# Tuning a nanobody interface against LuxU

The target is LuxU, a phosphorelay protein from Vibrio: MELINKNKIAHLAQEIGEENVPILLDIFLSELSAYTQKLADQNLPDKIEYLKDISHALKSSAASFGADKLCAKAVDIDSKGKANCIFDEAEEVAAMRALIEETHRCYCHLMD

The starting binder is a nanobody (VHH) of 112 residues: EVQLVESGGGLVQAGGSLRLSCVASGIDIGFYPLAWYRQPPGNERDWVATIYRSRTLYADSVKGRFTVSRDNAKNTLYLQMNSLEPEDTATYYCWDFADRIWGQGTLVTVSS

Predicted complex (target, then binder):
């Protein structure tokens, strides 16, 4: 499973025009940054609830931009949340943060 | 199963207005990058507008006349079309970037 599926990005460019892909991608990357900042915030009162919320959103946004590893992680967390599974907060938050940061970095390199 | 159903098309005189709807099922549209496209008779589909989060983008030909919006509670995407021109005559489709599906379309005919 790829971190970023370049074929899905190329298909997006064909559909909406190459000039519009960076505009939408900037929104996605800004959201990824916001998610990692929130997950790192020591004062966030319910990190698991936030993790579930962003995972629900990431299922669609990561799929749209070809972030396949991130999408798979988001689907896993969203499914576990709907099944009322118990989360290891520290482990799940760290795993999601690392994956979002890696994904964000990879898109930044593609846009260079 | 994800489905998109467009409606609200019809015959309208130049200078008139129409509001198109796209009702989604199987997805929560609040998290999806969504678009309107149109296909003029005998031509290829052209991008019209995109909405992602609070960001809206428009093709130059429709800027100032068309407004894309959504109602998350009704799981519905809208296109408000004002100051319609005969060149706006087309079948209008909604598009879901995550699942890469089209609706069946709704025909708009603008008479002079």
């Amino acid at each position: 499973m790829e971190l970023i599926n370049k074929n899905k990005i190329a298909h997006l460019a064909q559909e909406i025009g190459e000039e519009n892909v960076p505009i939408l991608l900037d929104i996605f990357l800004s959201e990824l940054s916001a998610y990692t900042q929130k997950l790192a915030d020591q004062n966030l009162p319910d990190k698991i609830e936030y993790l579930k919320d962003i995972s629900h959103a990431l299922k669609s946004s990561a799929a749209s931009f070809g972030a396949d590893k991130l999408c798979a992680k988001a689907v896993d967390i969203d499914s576990k949340g709907k099944a009322n599974c118990i989360f290891d907060e520290a482990e799940e938050v760290a795993a999601m943060r690392a994956l979002i940061e890696e994904t964000h970095r990879c898109y930044c390199h593609l846009m260079d | 199963e994800v489905q998109l159903v467009e409606s609200g098309g019809g015959l309208v005189q130049a200078g008139g207005s129409l509001r198109l709807s796209c009702v989604a099922s199987g997805i929560d549209i609040g998290f999806y990058p969504l678009a309107w496209y149109r296909q003029p008779p005998g031509n290829e589909r052209d991008w019209v507008a995109t909405i992602y989060r609070s960001r809206t983008l428009y093709a130059d030909s429709v800027k100032g006349r068309f407004t894309v919006s959504r109602d998350n509670a009704k799981n519905t995407l809208y296109l408000q079309m004002n100051s319609l021109e005969p060149e706006d005559t087309a079948t209008y489709y909604c598009w879901d970037f995550a699942d890469r599906i089209w609706g069946q379309g709704t025909l708009v005919t603008v008479s002079s």

The site on LuxU is helical. Leu12, Ile16, Ile23, Leu24, Ile27, Phe28 and Phe65 supply hydrophobic surface, while Ala57, Ser60, Ser61, Ala63 and Ser64 offer small side chains. The polar residues Lys8, His11, Glu15, Asn20, Glu31 and His56 complete the site.

The nanobody meets this surface with its three binding loops, CDR1, CDR2 and CDR3, and with framework residues Tyr37 and Trp47. Numbering runs sequentially along each chain and follows no antibody scheme. All structures and outcomes here are computational predictions, with no experimental measurement behind them. Each design is made from the current lead and compared with it, and its mutations are kept only if it ranks better.

## 1. Tyr52→Lys

With Tyr52→Lys in CDR2, the design ranks far worse than the starting nanobody. The tyrosine rests against LuxU's Ile27, Phe28, Ser61 and Phe65, whereas the lysine variant cannot be placed reliably on the target. A flexible, charged chain is probably a poor substitute for a ring on this largely nonpolar patch.

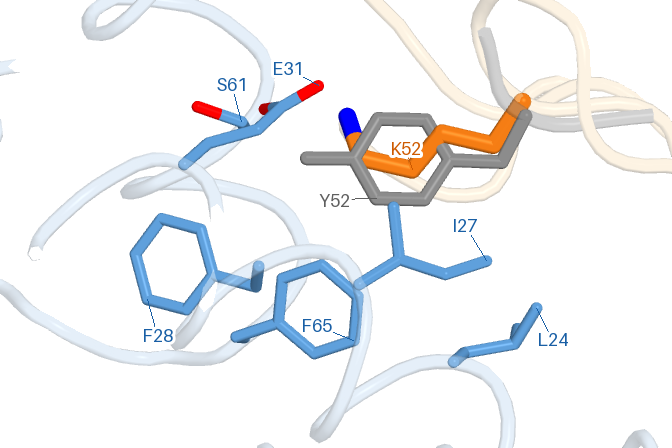
Tyr52→Lys is overlaid on the earlier pose, with the old side chain gray, the new one orange and LuxU residues, including Ile27, Phe28 and Phe65, blue. Here and below, any dashes link polar atoms that lie close in one sampled model; the text follows the consensus of the predictions, so the two can differ.

## 2. Tyr52→His, Ala98→Thr and Arg100→Tyr

Combining Tyr52→His, Ala98→Thr and Arg100→Tyr sends computed binding sharply down. In the current lead, CDR3's Ala98 touches LuxU's Ser60 and hydrogen-bonds through its backbone to Ser64, while the binder's Arg100 lies against the target's Lys8 and His11. No dependable pose emerges for the variant. A smaller, more polar ring at position 52 is a plausible cause, but any of the mutations could contribute.

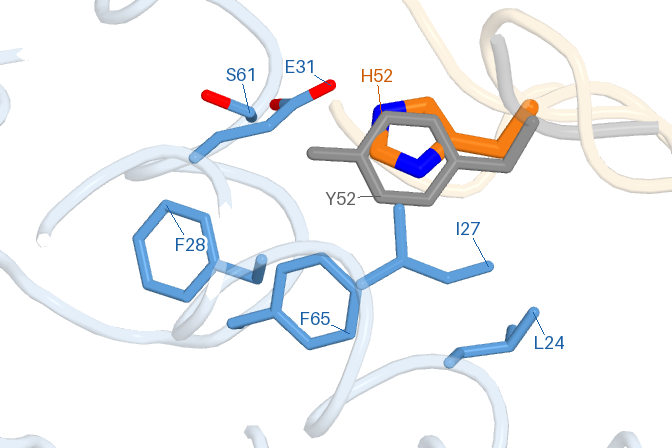
Tyr52→His is overlaid on the earlier pose beside LuxU's Ile27, Phe28 and Phe65.

## 3. Phe97→Trp

The CDR3 mutation Phe97→Trp ranks better, and this design becomes the current lead. Phenylalanine contacts LuxU's Leu12 and Ile16; tryptophan keeps Leu12 and trades Ile16 for Ser64. The larger ring may help by spanning separate parts of the site. Elsewhere, the binder's Tyr52 gains the target's Leu24, and its Arg100 leaves the target's His11.

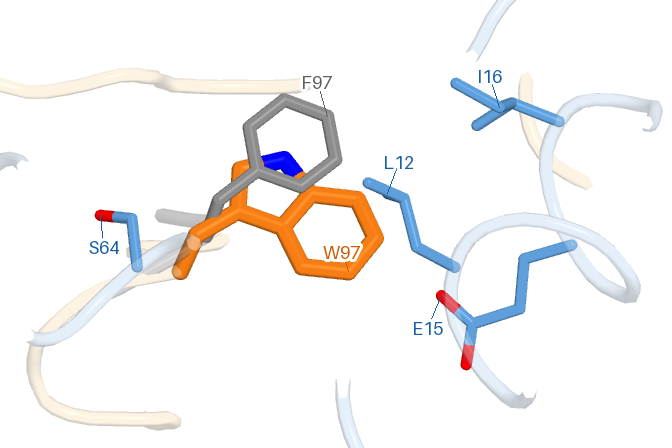
Phe97→Trp appears with LuxU's Leu12, Glu15, Ile16 and Ser64.

## 4. Phe31→Tyr, Thr56→Ile and Trp97→Phe

Together, Phe31→Tyr, Thr56→Ile and Trp97→Phe rank far worse. In CDR1, Tyr31 keeps LuxU's Ala57 but loses His56, while binder position 56 makes no lasting contact in either form. Phe97 touches the target's Leu24 instead of Leu12 and Ser64, and framework Tyr37 loses its hold on LuxU's Glu15. Removing the tryptophan probably explains part of the decline.

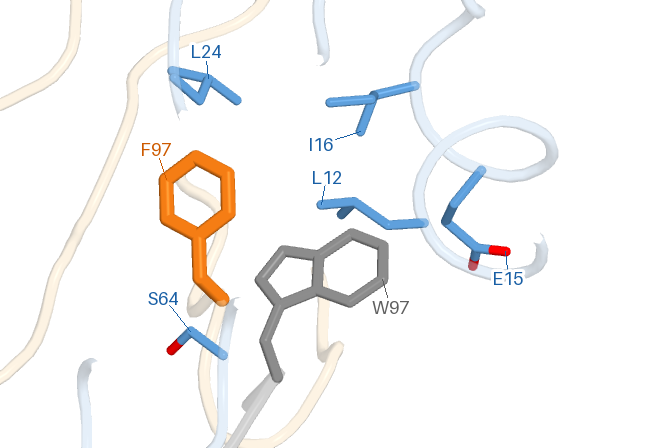
Trp97→Phe is shown among LuxU's Leu12, Leu24 and Ser64.

## 5. Tyr32→Trp, Arg55→Phe and Trp97→Phe

When Tyr32→Trp, Arg55→Phe and Trp97→Phe are combined, computed binding falls steeply. In the current lead, Tyr32 rests on LuxU's Ser60, and Arg55 lies along the target's Ile23 and Ile27. The variant's placement is too uncertain to reveal new contacts, and the effects of its mutations cannot be separated.

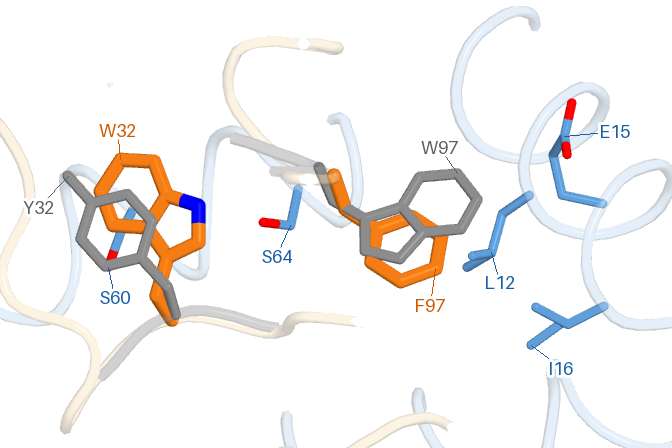
Trp97→Phe and Tyr32→Trp appear with LuxU's Leu12, Ser60 and Ser64.

## 6. Pro33→Leu, Tyr52→Phe and Arg100→Glu

With Pro33→Leu, Tyr52→Phe and Arg100→Glu, computed binding goes up greatly, and all three pass into the current lead. Leu33 retains proline's contacts with LuxU's Ser64 and Phe65 and also reaches Leu12. Phe52 stays on the target's Ile27, Phe28 and Phe65, exchanging Leu24 for Ser61. Glu100 forms a salt bridge with LuxU's Lys8, which arginine only grazes.

The binder's Trp97 also gains the target's His11 and a backbone hydrogen bond to Lys8, although Ala98 loses its bond to LuxU's Ser64. Fuller hydrophobic packing and complementary charge are both reasonable explanations, and this design alone cannot distinguish them.

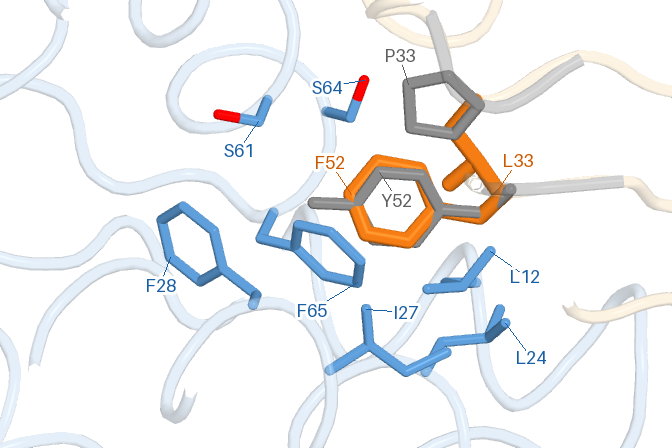
Tyr52→Phe and Pro33→Leu are shown with LuxU's Leu12, Ile27, Phe28 and Phe65.

## 7. Arg55→Tyr, Trp97→Asp and Ala98→Met

The design carrying Arg55→Tyr, Trp97→Asp and Ala98→Met ranks much worse. Tyr55 keeps arginine's partners, and Met98 adds LuxU's Lys59. Asp97 forms a salt bridge with the target's Lys8 but gives up tryptophan's packing against His11, Leu12, Glu15 and Ser64. The binder's Leu33 also leaves LuxU's Leu12. The new charge pair apparently cannot repay the lost packing, though the other mutations may share the blame.

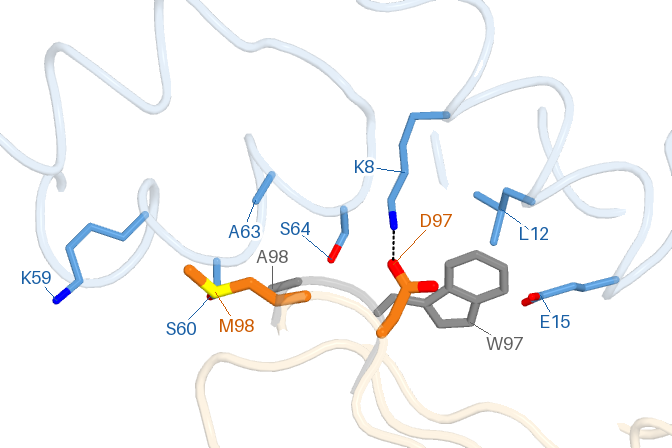
Trp97→Asp and Ala98→Met appear with LuxU's Lys8, Leu12, Lys59 and Ser64.

## 8. Leu57→Phe

After Leu57→Phe in CDR2, computed binding goes down. Both side chains touch LuxU's Asn20, Ile23 and Leu24, and the binder's Leu33 even gains contact with that leucine. The contacts do not explain the decline, although the rigid ring may fit less comfortably.

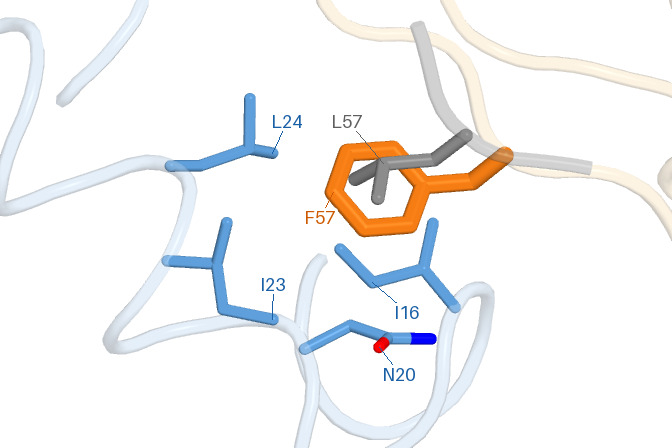
Leu57→Phe is shown beside LuxU's Asn20, Ile23 and Leu24.

## 9. Tyr32→Glu, Phe52→Asn and Trp97→His

Introducing Tyr32→Glu, Phe52→Asn and Trp97→His gives a design that ranks far worse. Glu32 hydrogen-bonds to LuxU's Ser60. Asn52 bonds to the target's Glu31 but loses Phe28, Ser61 and Phe65, and His97 trades all of tryptophan's partners for the target's Leu24. The nanobody shifts on the site, suggesting that the large hydrophobic rings at 52 and 97 help to seat it.

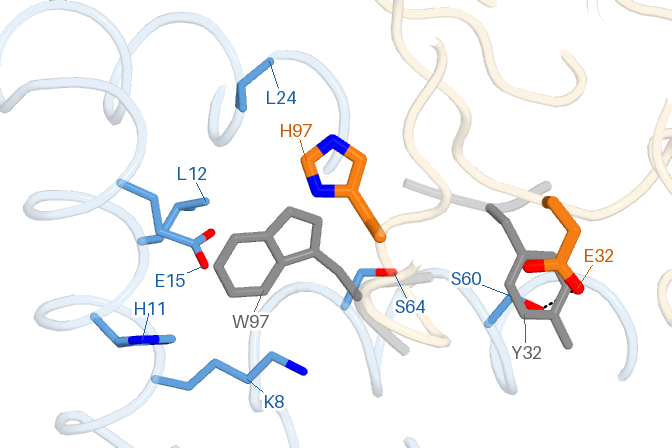
Trp97→His and Tyr32→Glu appear with LuxU's Leu12, Leu24, Ser60 and Ser64.

## 10. Asp99→Ser

Asp99→Ser leaves the ranking essentially unchanged, so aspartate stays. Neither residue makes a persistent contact with LuxU, which probably explains why this CDR3 position tolerates the exchange.

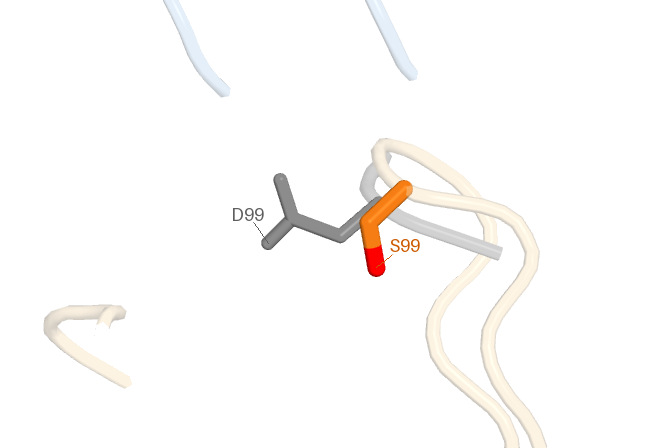
Asp99→Ser is shown with no LuxU residue near enough to draw.

## 11. Tyr32→Asp, Arg55→Glu and Trp97→Phe

With Tyr32→Asp, Arg55→Glu and Trp97→Phe, the design ranks about level with the current lead. Asp32 hydrogen-bonds to LuxU's Ser60, and Glu55 still lies along the target's Ile23 and Ile27 despite its reversed charge. Phe97 keeps LuxU's Lys8 and Leu12 but loses His11, Glu15 and Ser64. Since tryptophan outranks phenylalanine in design 3, another mutation may be offsetting a cost here.

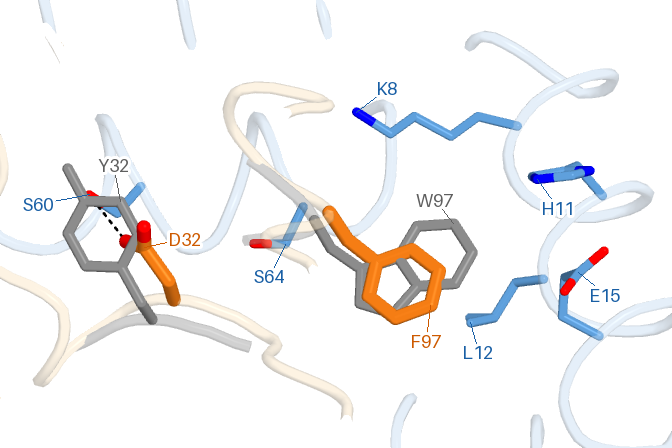
Trp97→Phe and Tyr32→Asp appear with LuxU's Lys8, Leu12 and Ser60.

## 12. Tyr32→Glu

On its own, Tyr32→Glu raises computed binding and joins the current lead. A hydrogen bond to LuxU's Ser60 replaces the ring's packing there, and a carboxylate plausibly suits the serine hydroxyl better. Ala98 regains its backbone bond to the target's Ser64, while Leu33 loses the target's Leu12. The same mutation is present in design 9, showing how a useful change can be hidden by its companions.

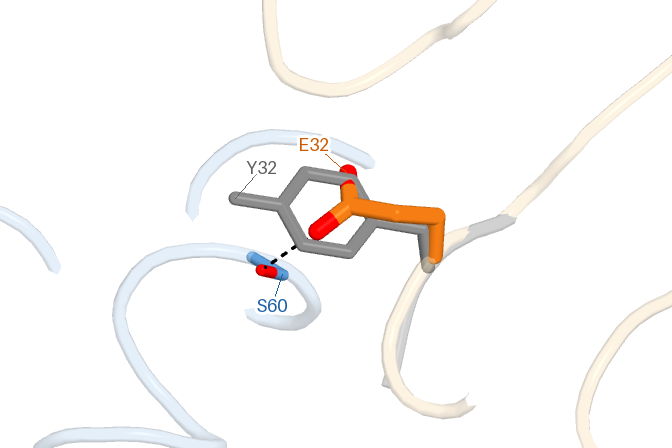
Tyr32→Glu is shown next to LuxU's Ser60.

## 13. Arg53→Phe

The CDR2 mutation Arg53→Phe makes little difference to computed binding and is not kept. Both residues lie against LuxU's Ile27 and Glu31, but only arginine forms a salt bridge with the glutamate. Either that bridge contributes little, or other changes compensate, such as the binder's Leu33 returning to the target's Leu12.

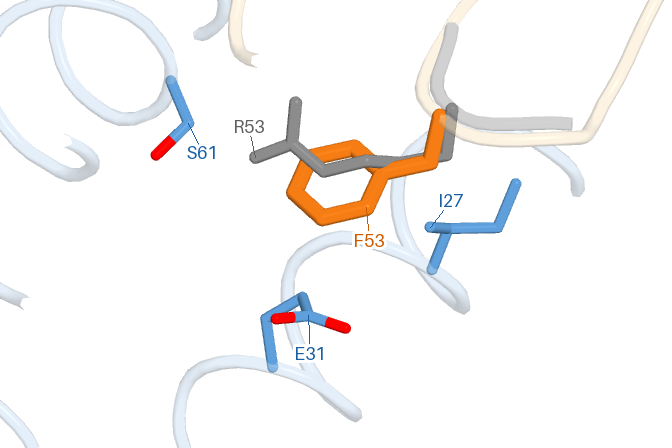
Arg53→Phe appears beside LuxU's Ile27, Glu31 and Ser61.

## 14. Arg55→Gln

Arg55→Gln ranks about the same, leaving the current lead in place. Glutamine contacts LuxU's Ile23 and Ile27 just as arginine does. These nonpolar partners probably use the side chain's carbon stem and have little need of its charge.

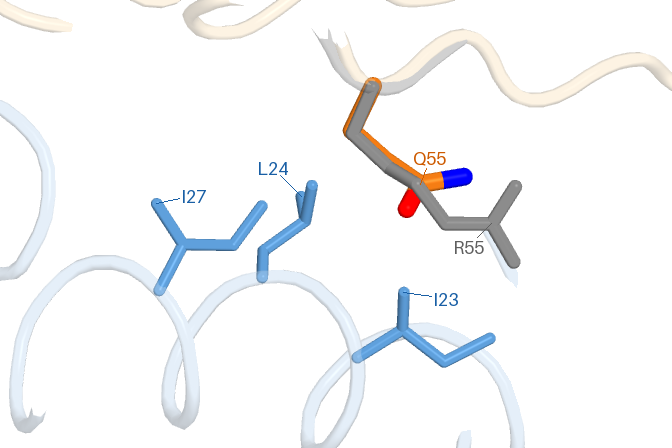
Arg55→Gln is shown with LuxU's Ile23, Leu24 and Ile27.

## 15. Phe31→Lys

With Phe31→Lys, computed binding holds roughly steady, and phenylalanine stays. Lysine preserves the contacts with LuxU's His56 and Ala57 and adds a backbone hydrogen bond to Ser60, while the binder's Phe52 loses the target's Ser61. An aromatic ring seems unnecessary at position 31.

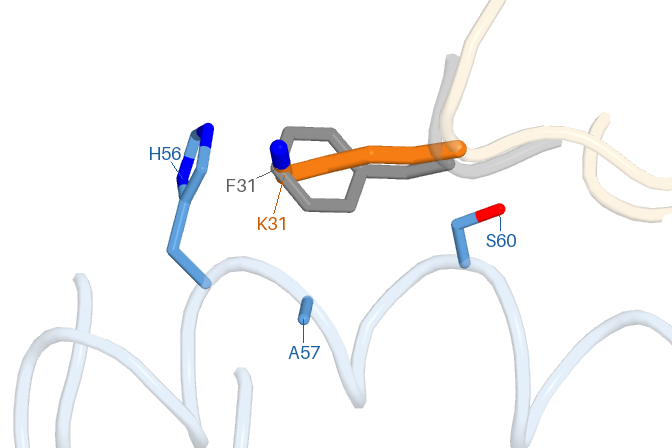
Phe31→Lys appears with LuxU's His56, Ala57 and Ser60.

## 16. Glu100→Arg

The reversion Glu100→Arg ranks on a par with the current lead and is not adopted. The salt bridge disappears, leaving a positive charge close to LuxU's Lys8, and the binder's Trp97 loses its backbone bond to that lysine. Arginine may compensate by packing against the same lysine and hydrogen-bonding to the target's His11. This result suggests that the gain in design 6 owes more to Leu33, Phe52 or both.

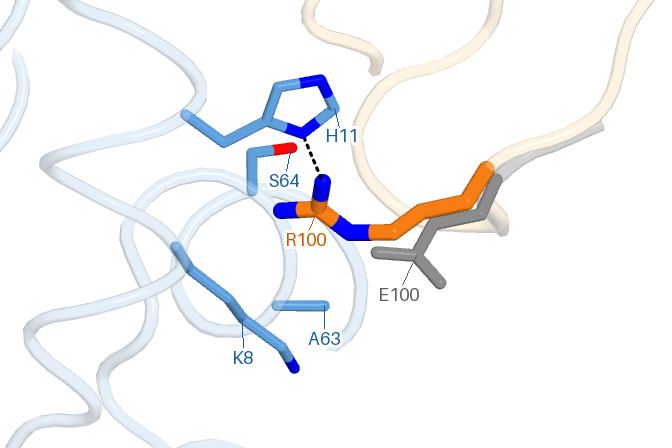
Glu100→Arg is shown with LuxU's Lys8 and His11.

## 17. Phe31→Arg, Leu33→Phe and Glu100→Asp

Phe31→Arg, Leu33→Phe and Glu100→Asp together drive computed binding far down. Arg31 loses LuxU's Ala57, and the shorter Asp100 has no stable partner. Phe33 adds the target's Leu12 and Leu24, but CDR3 contacts rearrange: Trp97 leaves LuxU's Glu15 and bonds to its Ser64, while Ala98 loses its own bond to that serine. Crowding at position 33 is one possible cause, though it is not isolated here.

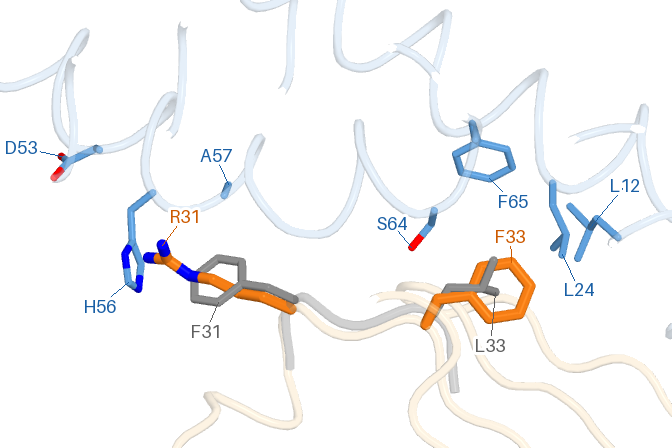
Leu33→Phe and Phe31→Arg appear with LuxU's Leu12, Leu24, His56 and Phe65.

## 18. Glu32→Asp

Glu32→Asp scarcely moves the ranking, so glutamate remains. Either acid hydrogen-bonds to LuxU's Ser60, suggesting that the carboxylate matters more than chain length. Contacts elsewhere are redistributed, with the binder's Leu33 gaining the target's Leu12 and Leu24 and its Trp97 leaving the target's Ser64.

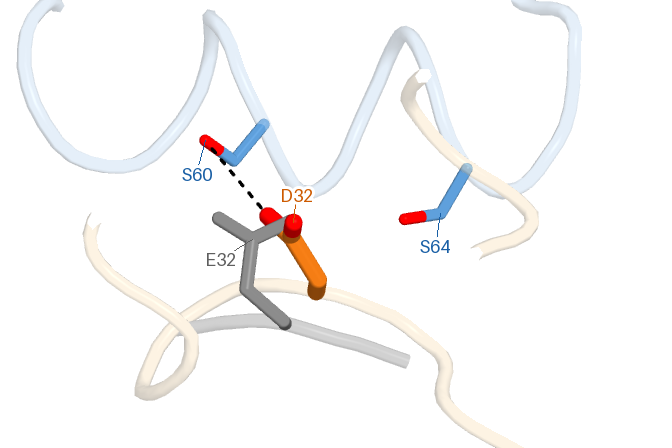
Glu32→Asp is shown beside LuxU's Ser60 and Ser64.

## 19. Leu33→Ile

The design with Leu33→Ile ranks far worse, and leucine is retained. Isoleucine keeps LuxU's Ser64 and Phe65 and adds Leu24, while the binder's Ala98 loses its backbone bond to the serine. That bond also disappears without penalty in design 13, so the contacts do not account for so large a fall. Branching next to the backbone may make isoleucine harder to accommodate.

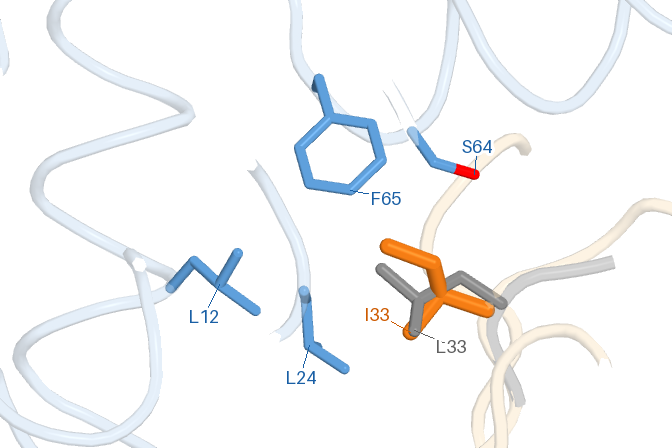
Leu33→Ile appears among LuxU's Leu12, Leu24, Ser64 and Phe65.

## The final design

Design 12 is the best overall: EVQLVESGGGLVQAGGSLRLSCVASGIDIGFELLAWYRQPPGNERDWVATIFRSRTLYADSVKGRFTVSRDNAKNTLYLQMNSLEPEDTATYYCWDWADEIWGQGTLVTVSS

It carries Tyr32→Glu, Pro33→Leu, Tyr52→Phe, Phe97→Trp and Arg100→Glu. It ranks far better than the starting nanobody, and its interface is predicted with confidence.

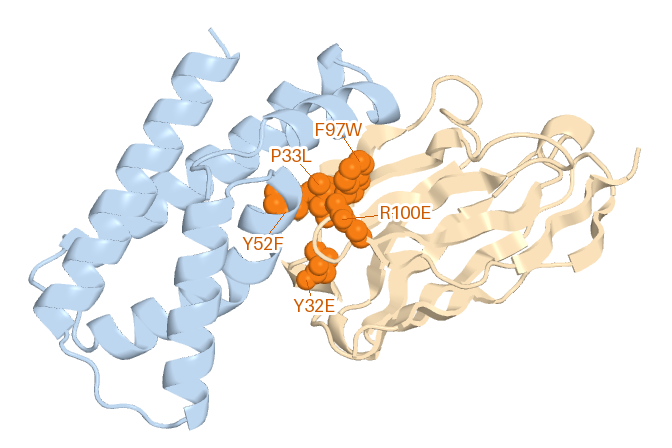
The final complex shows LuxU in pale blue and the nanobody in pale orange, with side chains that differ from the start as orange spheres.

## What LuxU wants from a binder

The predictions favor a hydrophobic center of the appropriate shape, carried by binder positions 33, 52 and 97. Leu33 meets LuxU's Ser64 and Phe65, and Phe52 covers the target's Ile27, Ser61 and Phe65, although their separate contributions to the gain remain unresolved. Tryptophan is preferred at 97, where it spans LuxU's His11, Leu12, Glu15 and Ser64.

Around this center, the predictions favor an acid at binder position 32 to hydrogen-bond with LuxU's Ser60, and leucine at 57 against the target's Asn20, Ile23 and Leu24. Framework Tyr37 and Trp47 both contact LuxU's Glu15, but their importance is untested. Binder positions 31, 53, 55, 99 and 100 each tolerate a change in charge, and neither salt bridge appears essential.

The changes to avoid are lysine at 52, isoleucine at 33 and phenylalanine at 57, each of which lowers computed binding on its own. Smaller polar residues at 52 or 97 and phenylalanine at 33 are also suspect, though they occur only in combinations. Extra contacts alone do not ensure a better ranking: the predictions favor close-fitting nonpolar side chains at the center, with a polar partner for the target's Ser60 beside them.